Researcher: What is the target, and where does the binder sit?

Modeller: It is a CinA C-terminal domain-containing protein from Actinomycetota, possibly just one domain of it. The binder, a nanobody, sits across strands, neighbouring loops and a helix face. All structures and outcomes here come from a structural model, so they are plausible predictions that no measurement has verified.

Researcher: The target sequence is: MSQFVITKSVIKRLTKLNKTLSVAESITAGGIAEQLTRVPGSSKVFLGGVIAYSDEIKISQLLIIKSDLKKHTAVSEQVAIEMANNVRKKFKSDYAISTTGVAGPKKAYGQKVGTVWVGISSQKESFAIALALSGDREVIRHATITSALAALERTLKP

The starting nanobody, numbered sequentially rather than by an antibody scheme, is: QVQLVESGGGMVQPGGSLRLSCAASGFRFYLFQMSWVRRAPGKGPEWVSYINFIENTIDYADSVKGRFTISRDNAKNTLYLQMNSLKPEDTALYYCARGPVRGSWVIFTIWGQGTQVTVSS

Co-folded model of the target and the binder:
């Protein structure tokens, strides 16, 4: 299923449910928002988000707990969940996606290139999924966007 | 109470086939990457196969390529490993793992108890 087909499905499902979405993007740096806004009618469901590319922005704009960043680093299950939870609360959306990971070319945070966490949050639940992605920086960023949208699509199953 | 329960192991002669199953509960199976790992007698863990949740990435250890097939049934919350052309060196305790395990690349996983596969004359 192509990235655009998945994205259209997410917008359609959110529209049918009358539910809204926000995003907290680190590794994808706005790429999820860009994909979402390619779909006509996305403004009905997509509220916006935060590009949280530094730890300081994660703390100041997403209110990520400093001790969690120290203990787990920015590339972790815990921080991915907090990013998704806190952007959802910040925008008062029904759902949120977060992305954090290592796109390369060098490893970071003690993690191999391609280590990615995708957070998903709603009133009902919050969780994160781990990805081990192959390829260069651009391939990893693209695959992260696809995986994040696919995970949300399946969470929204009609 | 995440649980992974492997089954389908047993004794088989060289050249034989077995199908392993892993029943998952306590989490949304269809959202997670899944792996098979094995541990032969006197050896450490060896990655066998990996499948992502959107099924567009499947990978195998070189030692099993062409003989083993990983698959998943998201409706039944079950992961499978079809093992054909079994060899004595495939004798091991086979574990199902939640999360990406690819070679030495392990990103936080939960393991089952394992199911024994024995290949001998």

Each step alters the best design so far, the template. We begin with I54L in CDR2, where the isoleucine only grazes the target's T146, A150 and R154. Does this substitution favour or disfavour binding?

Modeller: It is predicted to favour binding strongly, and L54 enters the template. Leucine lies just as lightly against the target's S147, A150 and R154, while binder Q33 trades contact with target L131 for a hydrogen bond to the A130 backbone. The nanobody may settle differently, but these contacts hardly explain so large a gain.

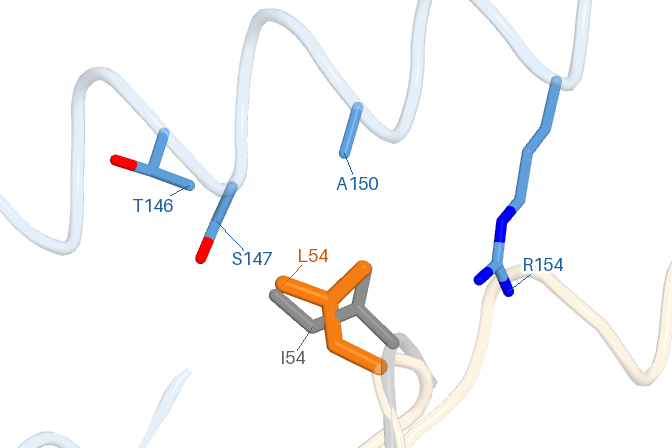
I54L beside target T146, S147, A150 and R154, with the old side chain gray, the new one orange and target residues blue. Dashes in these pictures mark polar contacts in a single prediction; the text goes by what most predictions agree on, which may be fewer bonds.

Researcher: In CDR3, I107 rests on the target's T115, W117, A130 and A132, and F108 on its E77 and W117. Is I107G/F108P likely to strengthen binding?

Modeller: No, it probably weakens it greatly. Glycine makes no lasting contact, proline keeps only target W117, and binder W105 loses part of its packing. Removing a hydrophobic side chain and changing the backbone's flexibility could both unsettle the loop, so neither substitution can be blamed alone.

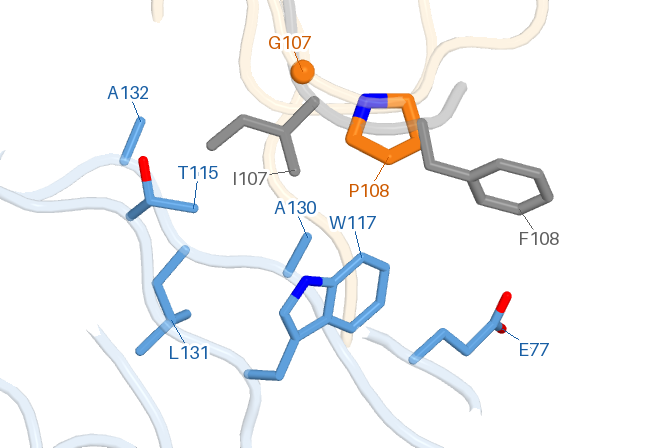
I107G/F108P with target E77, T115, W117, A130 and A132.

Researcher: W105 in CDR3 lies against the target's K112, V113, G114, A132 and L133, and hydrogen-bonds to T115. Which direction does affinity move with W105M?

Modeller: Sharply downward, in the prediction. The variant has no reliable placement on the target. Methionine is hydrophobic, but presumably cannot replace the broad indole ring or its hydrogen-bond donor.

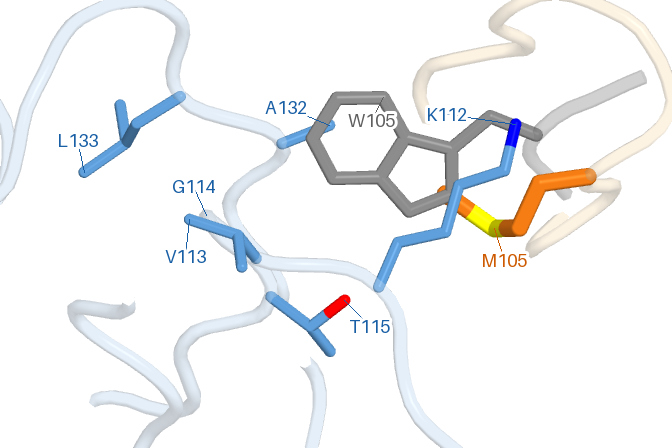
W105M laid onto the template's pose, near target K112, V113, G114, T115, A132 and L133.

Researcher: L31 in CDR1 nestles among the target's F127, A151 and R154. Comment on whether L31Y favours binding.

Modeller: It is expected to disfavour binding heavily, and the bound arrangement becomes uncertain. Tyrosine may be too long, or too polar at its tip, for the space leucine fills.

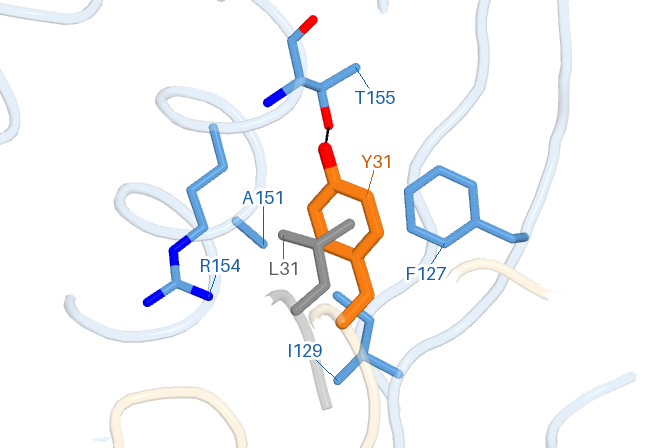
L31Y with target F127, I129, A151, R154 and T155.

Researcher: R28 in CDR1 forms a salt bridge with target E125, and P100 in CDR3 sits on target A130, L131 and A132. Is R28S/P100F likely to strengthen binding?

Modeller: No, predicted binding is far weaker, with no dependable complex. Serine cannot keep the salt bridge, and phenylalanine may crowd the target strand, but their shares of the loss are unknown.

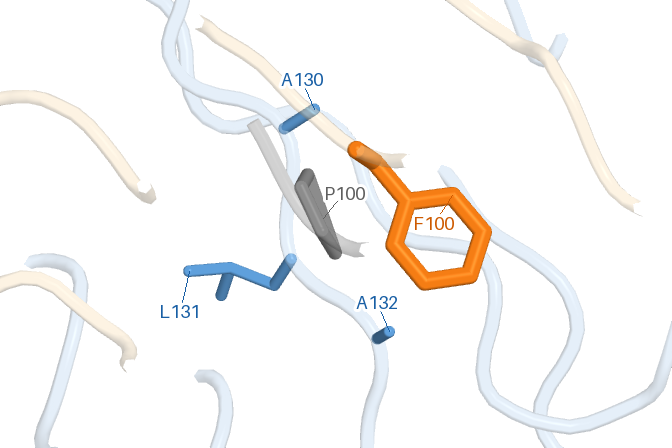
P100F beside target A130, L131 and A132.

Researcher: L31Y/R102T again replaces the leucine touching target F127, A151 and R154, along with the CDR3 arginine that hydrogen-bonds to target S134 and the A132 backbone. Which way does affinity move?

Modeller: Computed affinity falls steeply, and the nanobody's position is unresolved. Threonine probably lacks the reach for arginine's bonds, but L31Y is already very damaging alone, so this says little about position 102.

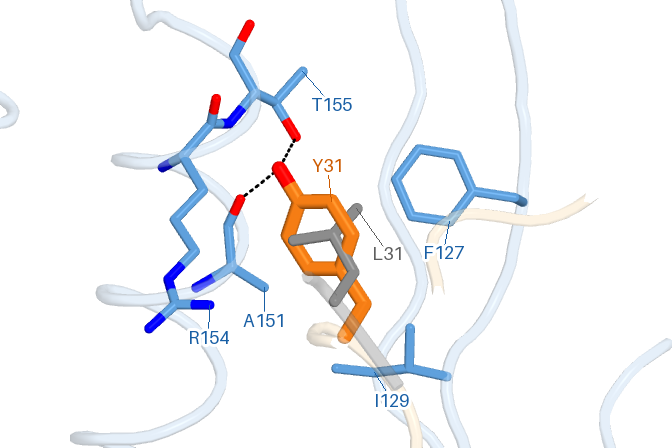
The L31Y substitution of this pair, among target F127, I129, A151 and R154.

Researcher: Y50 in CDR2 just brushes target A132. Does Y50R favour or disfavour binding?

Modeller: It strongly disfavours modelled binding, leaving no trustworthy pose. Such a faint contact does not explain that. The tyrosine might support the nanobody's own loops, or a positive charge might be poorly accommodated there.

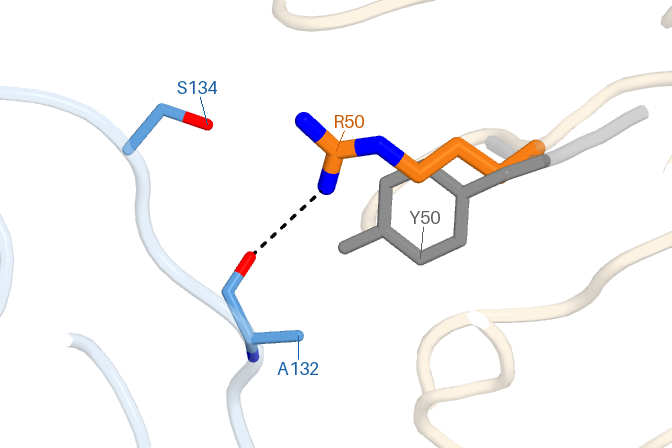
Y50R near target A132 and S134.

Researcher: Binder F108 leans on the target's E77 and W117. Is F108Y likely to strengthen binding?

Modeller: No, it is predicted to be about neutral, so the template keeps phenylalanine. Tyrosine holds no consistent contact with the target, which suggests that ring packing here contributes little.

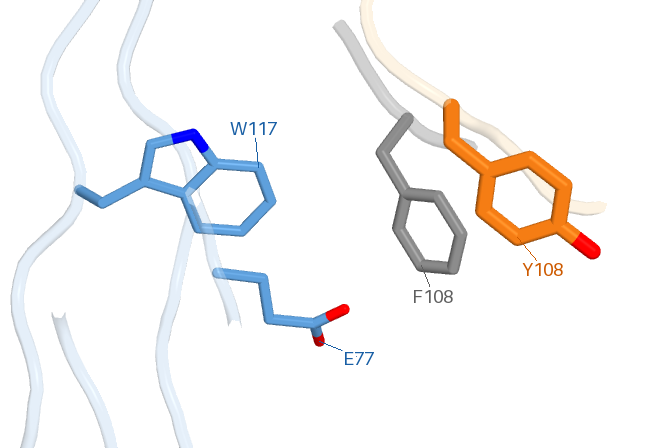
F108Y with target E77 and W117.

Researcher: Binder L54 skims the target's S147, A150 and R154. Where does affinity go with L54D?

Modeller: Far downward, by prediction, and no clear binding arrangement emerges. Although target R154 offers an opposite charge nearby, aspartate may lose too much hydration against this helix, a cost that leucine and isoleucine avoid.

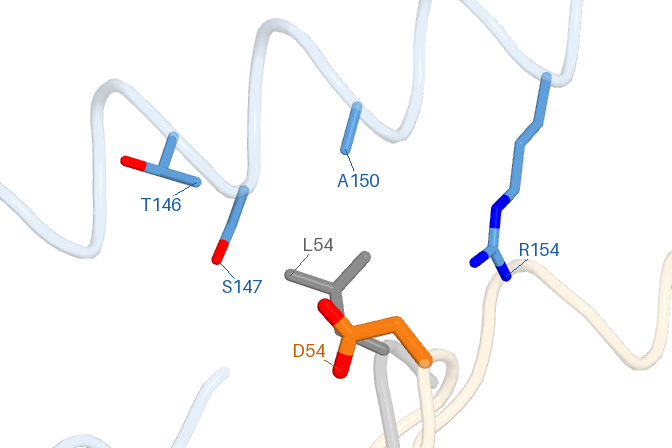
L54D superimposed on the template's pose, beside target T146, S147, A150 and R154.

Researcher: Back to binder W105, which spans the target's K112 to T115 stretch, A132 and L133. Comment on how W105R affects binding.

Modeller: It is predicted to disfavour binding severely, and the variant cannot be placed with confidence. Arginine would bring positive charge near target K112. Since uncharged methionine also fares badly, the missing ring is the likelier common cause.

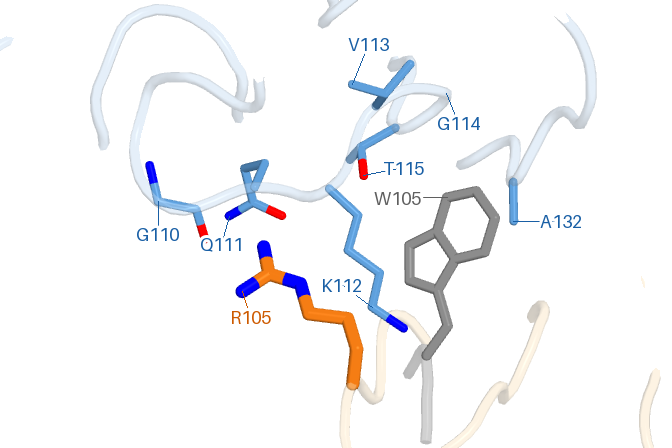
W105R laid onto the template's pose, with target G110 through T115 and A132.

Researcher: Binder P100 lies along the target's A130, L131 and A132. Is P100D likely to strengthen binding?

Modeller: No, much weaker binding is expected, and the complex is poorly defined. Aspartate would put a charge against a nonpolar stretch and remove the proline ring that may hold CDR3 in shape.

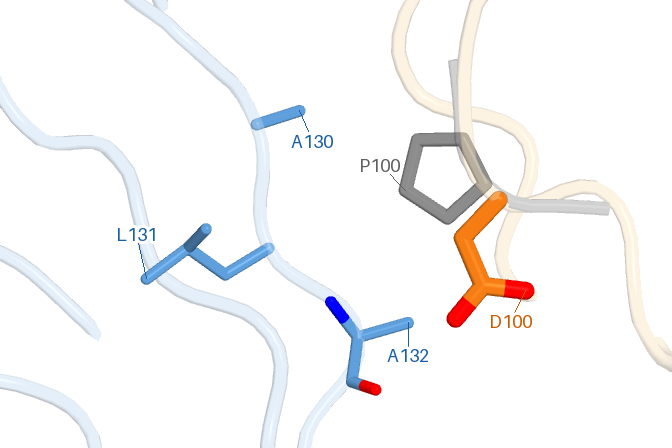
P100D overlaid on the template's pose, next to target A130, L131 and A132.

Researcher: In CDR1, Y30 rests against target R154 and makes a backbone hydrogen bond with it, while Q33 bonds to the backbone of target A130. Which direction does affinity move with Y30D/Q33D?

Modeller: Upward, in the prediction, and both substitutions join the template. D30 keeps the R154 contacts and adds a salt bridge to target K157, while D33 only grazes target A130 through A132. Binder R28 gains contact with target T155 but nears the like-charged K124. Binder F53 reaches target I129, and binder W105 loses target L133. The new charge pairing may help, though neither substitution is tested alone.

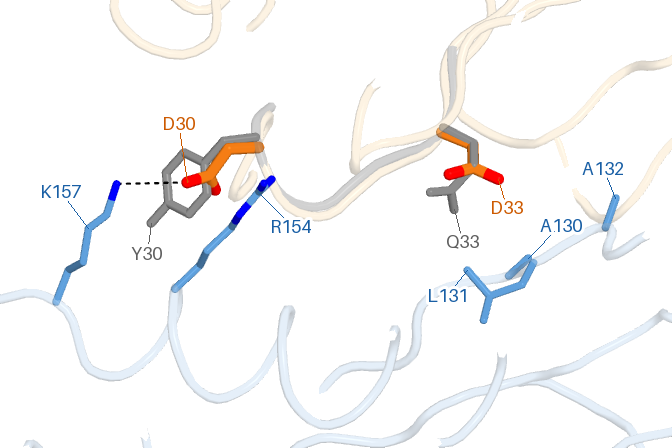
Y30D/Q33D with target A130, L131, A132, R154 and K157.

Researcher: On this template, does P100L, replacing the proline against target A130, L131 and A132, favour or disfavour binding?

Modeller: It greatly disfavours predicted binding. Leucine touches only A132. Binder W105 loses its hydrogen bond to target T115, and binder I107 loses target A130 and A132. Taken with the aspartate and phenylalanine variants, this suggests that proline's compact, rigid shape positions the rest of CDR3.

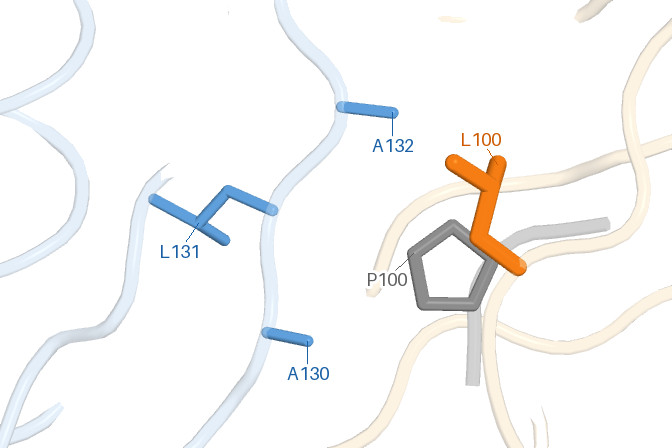
P100L against target A130, L131 and A132.

Researcher: Binder F108 still contacts target E77 and W117. Is F108A likely to strengthen binding?

Modeller: Yes, predicted binding improves, and A108 is carried forward. Alanine has no persistent target contact, so the contacts do not account for the gain. As with tyrosine, the packing seems dispensable, and a small side chain may let the loop settle more easily.

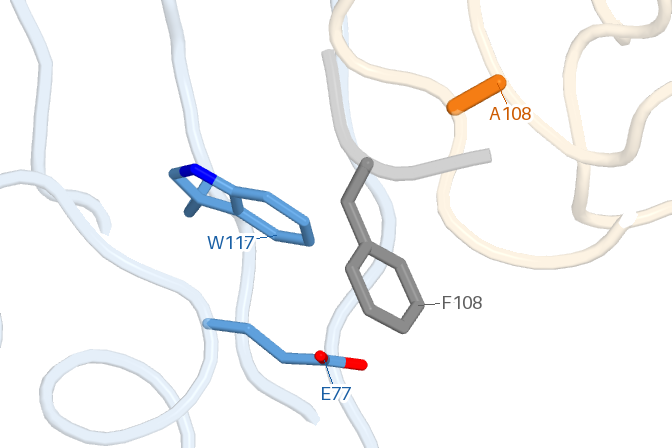
F108A beside target E77 and W117.

Researcher: Binder L31 meets target F127, A151 and R154, while binder W105 covers target K112 through T115, A132 and L133. Which way does affinity move with L31F/W105N?

Modeller: Modelled affinity drops a long way. F31 keeps leucine's partners and adds target T155, but N105 retains only target K112, and binder R102 loses its bond to target S134. Neighbouring CDR3 residues gain some contacts, apparently without compensating. Losing tryptophan is a plausible cause, given the other variants there, but F31 cannot be judged separately.

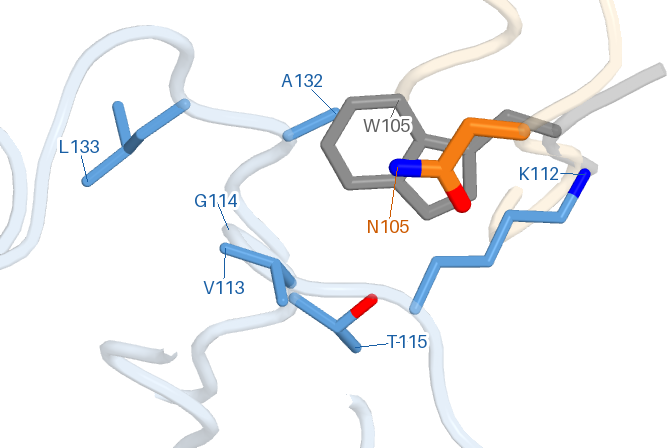
W105N with target K112, V113, G114, T115, A132 and L133.

Researcher: F53 in CDR2 sits among the target's I129, L131, S147, A150, A151 and R154, with a backbone hydrogen bond to R154. Does F53D favour or disfavour binding?

Modeller: It is expected to disfavour binding strongly, with no convincing pose. The phenyl ring appears to fill a largely hydrophobic groove between strand and helix, where a short, charged side chain would fit poorly.

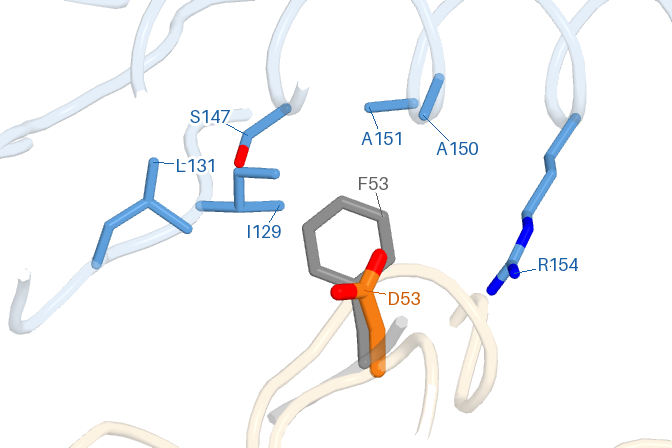
F53D placed on the template's pose, among target I129, L131, S147, A150, A151 and R154.

Researcher: Is L31I, at the binder leucine touching target F127, A151 and R154, likely to strengthen binding?

Modeller: No, the prediction is roughly neutral, and the template keeps leucine. Isoleucine retains those contacts and adds target I129, while binder F53 loses target I129 and L131. An aliphatic side chain of the same size seems simply to redistribute the packing.

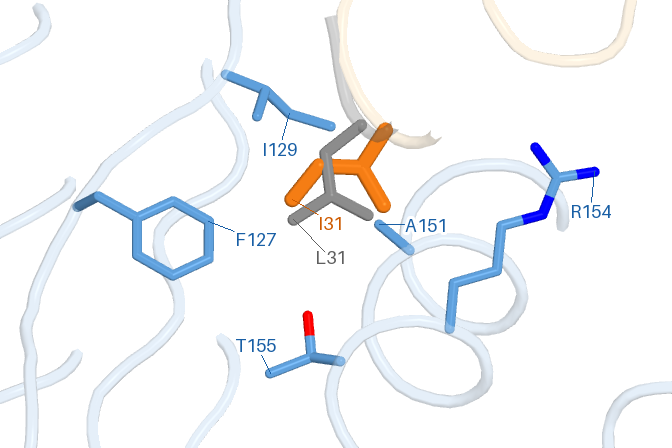
L31I with target F127, I129, A151, R154 and T155.

Researcher: Which design is best overall?

Modeller: The one carrying Y30D/Q33D/I54L/F108A, which is predicted to bind far better than the start. Its sequence is: QVQLVESGGGMVQPGGSLRLSCAASGFRFDLFDMSWVRRAPGKGPEWVSYINFLENTIDYADSVKGRFTISRDNAKNTLYLQMNSLKPEDTALYYCARGPVRGSWVIATIWGQGTQVTVSS

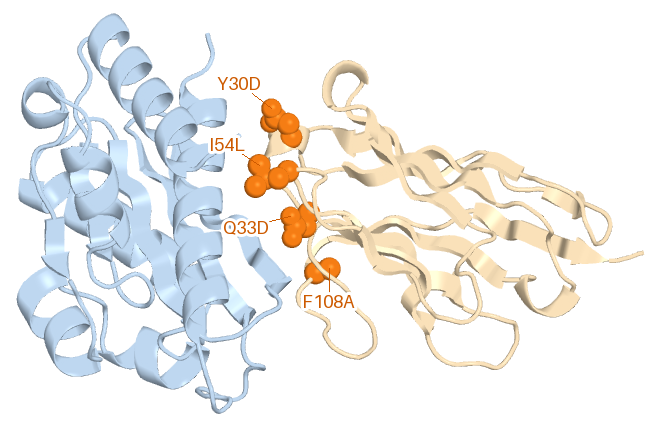
The whole final complex, with the target pale blue, the binder pale orange and the side chains of Y30D/Q33D/I54L/F108A as orange spheres.

Researcher: What does this target want from a binder?

Modeller: The predictions favour two well-fitted hydrophobic patches. Between the target's strand and helix, they favour aromatic F53 and leucine or isoleucine at binder position 31, with leucine at 54 on the rim. In CDR3, they favour P100 against target A130 through A132, and W105 for its broad packing and hydrogen bond to target T115. Binder I107, R102 and R28 add packing, hydrogen bonds and a salt bridge respectively, though each is changed only in a pair.

They also favour alanine at binder position 108, and aspartates at 30 and 33 taken together, although the salt bridge to target K157 is absent from the final model. They argue against charge at binder positions 53, 54 and 100, tyrosine at 31, arginine at 50, and replacing P100 or W105. Even positions that hardly meet the target, such as 50 and 54, can shift predicted binding greatly.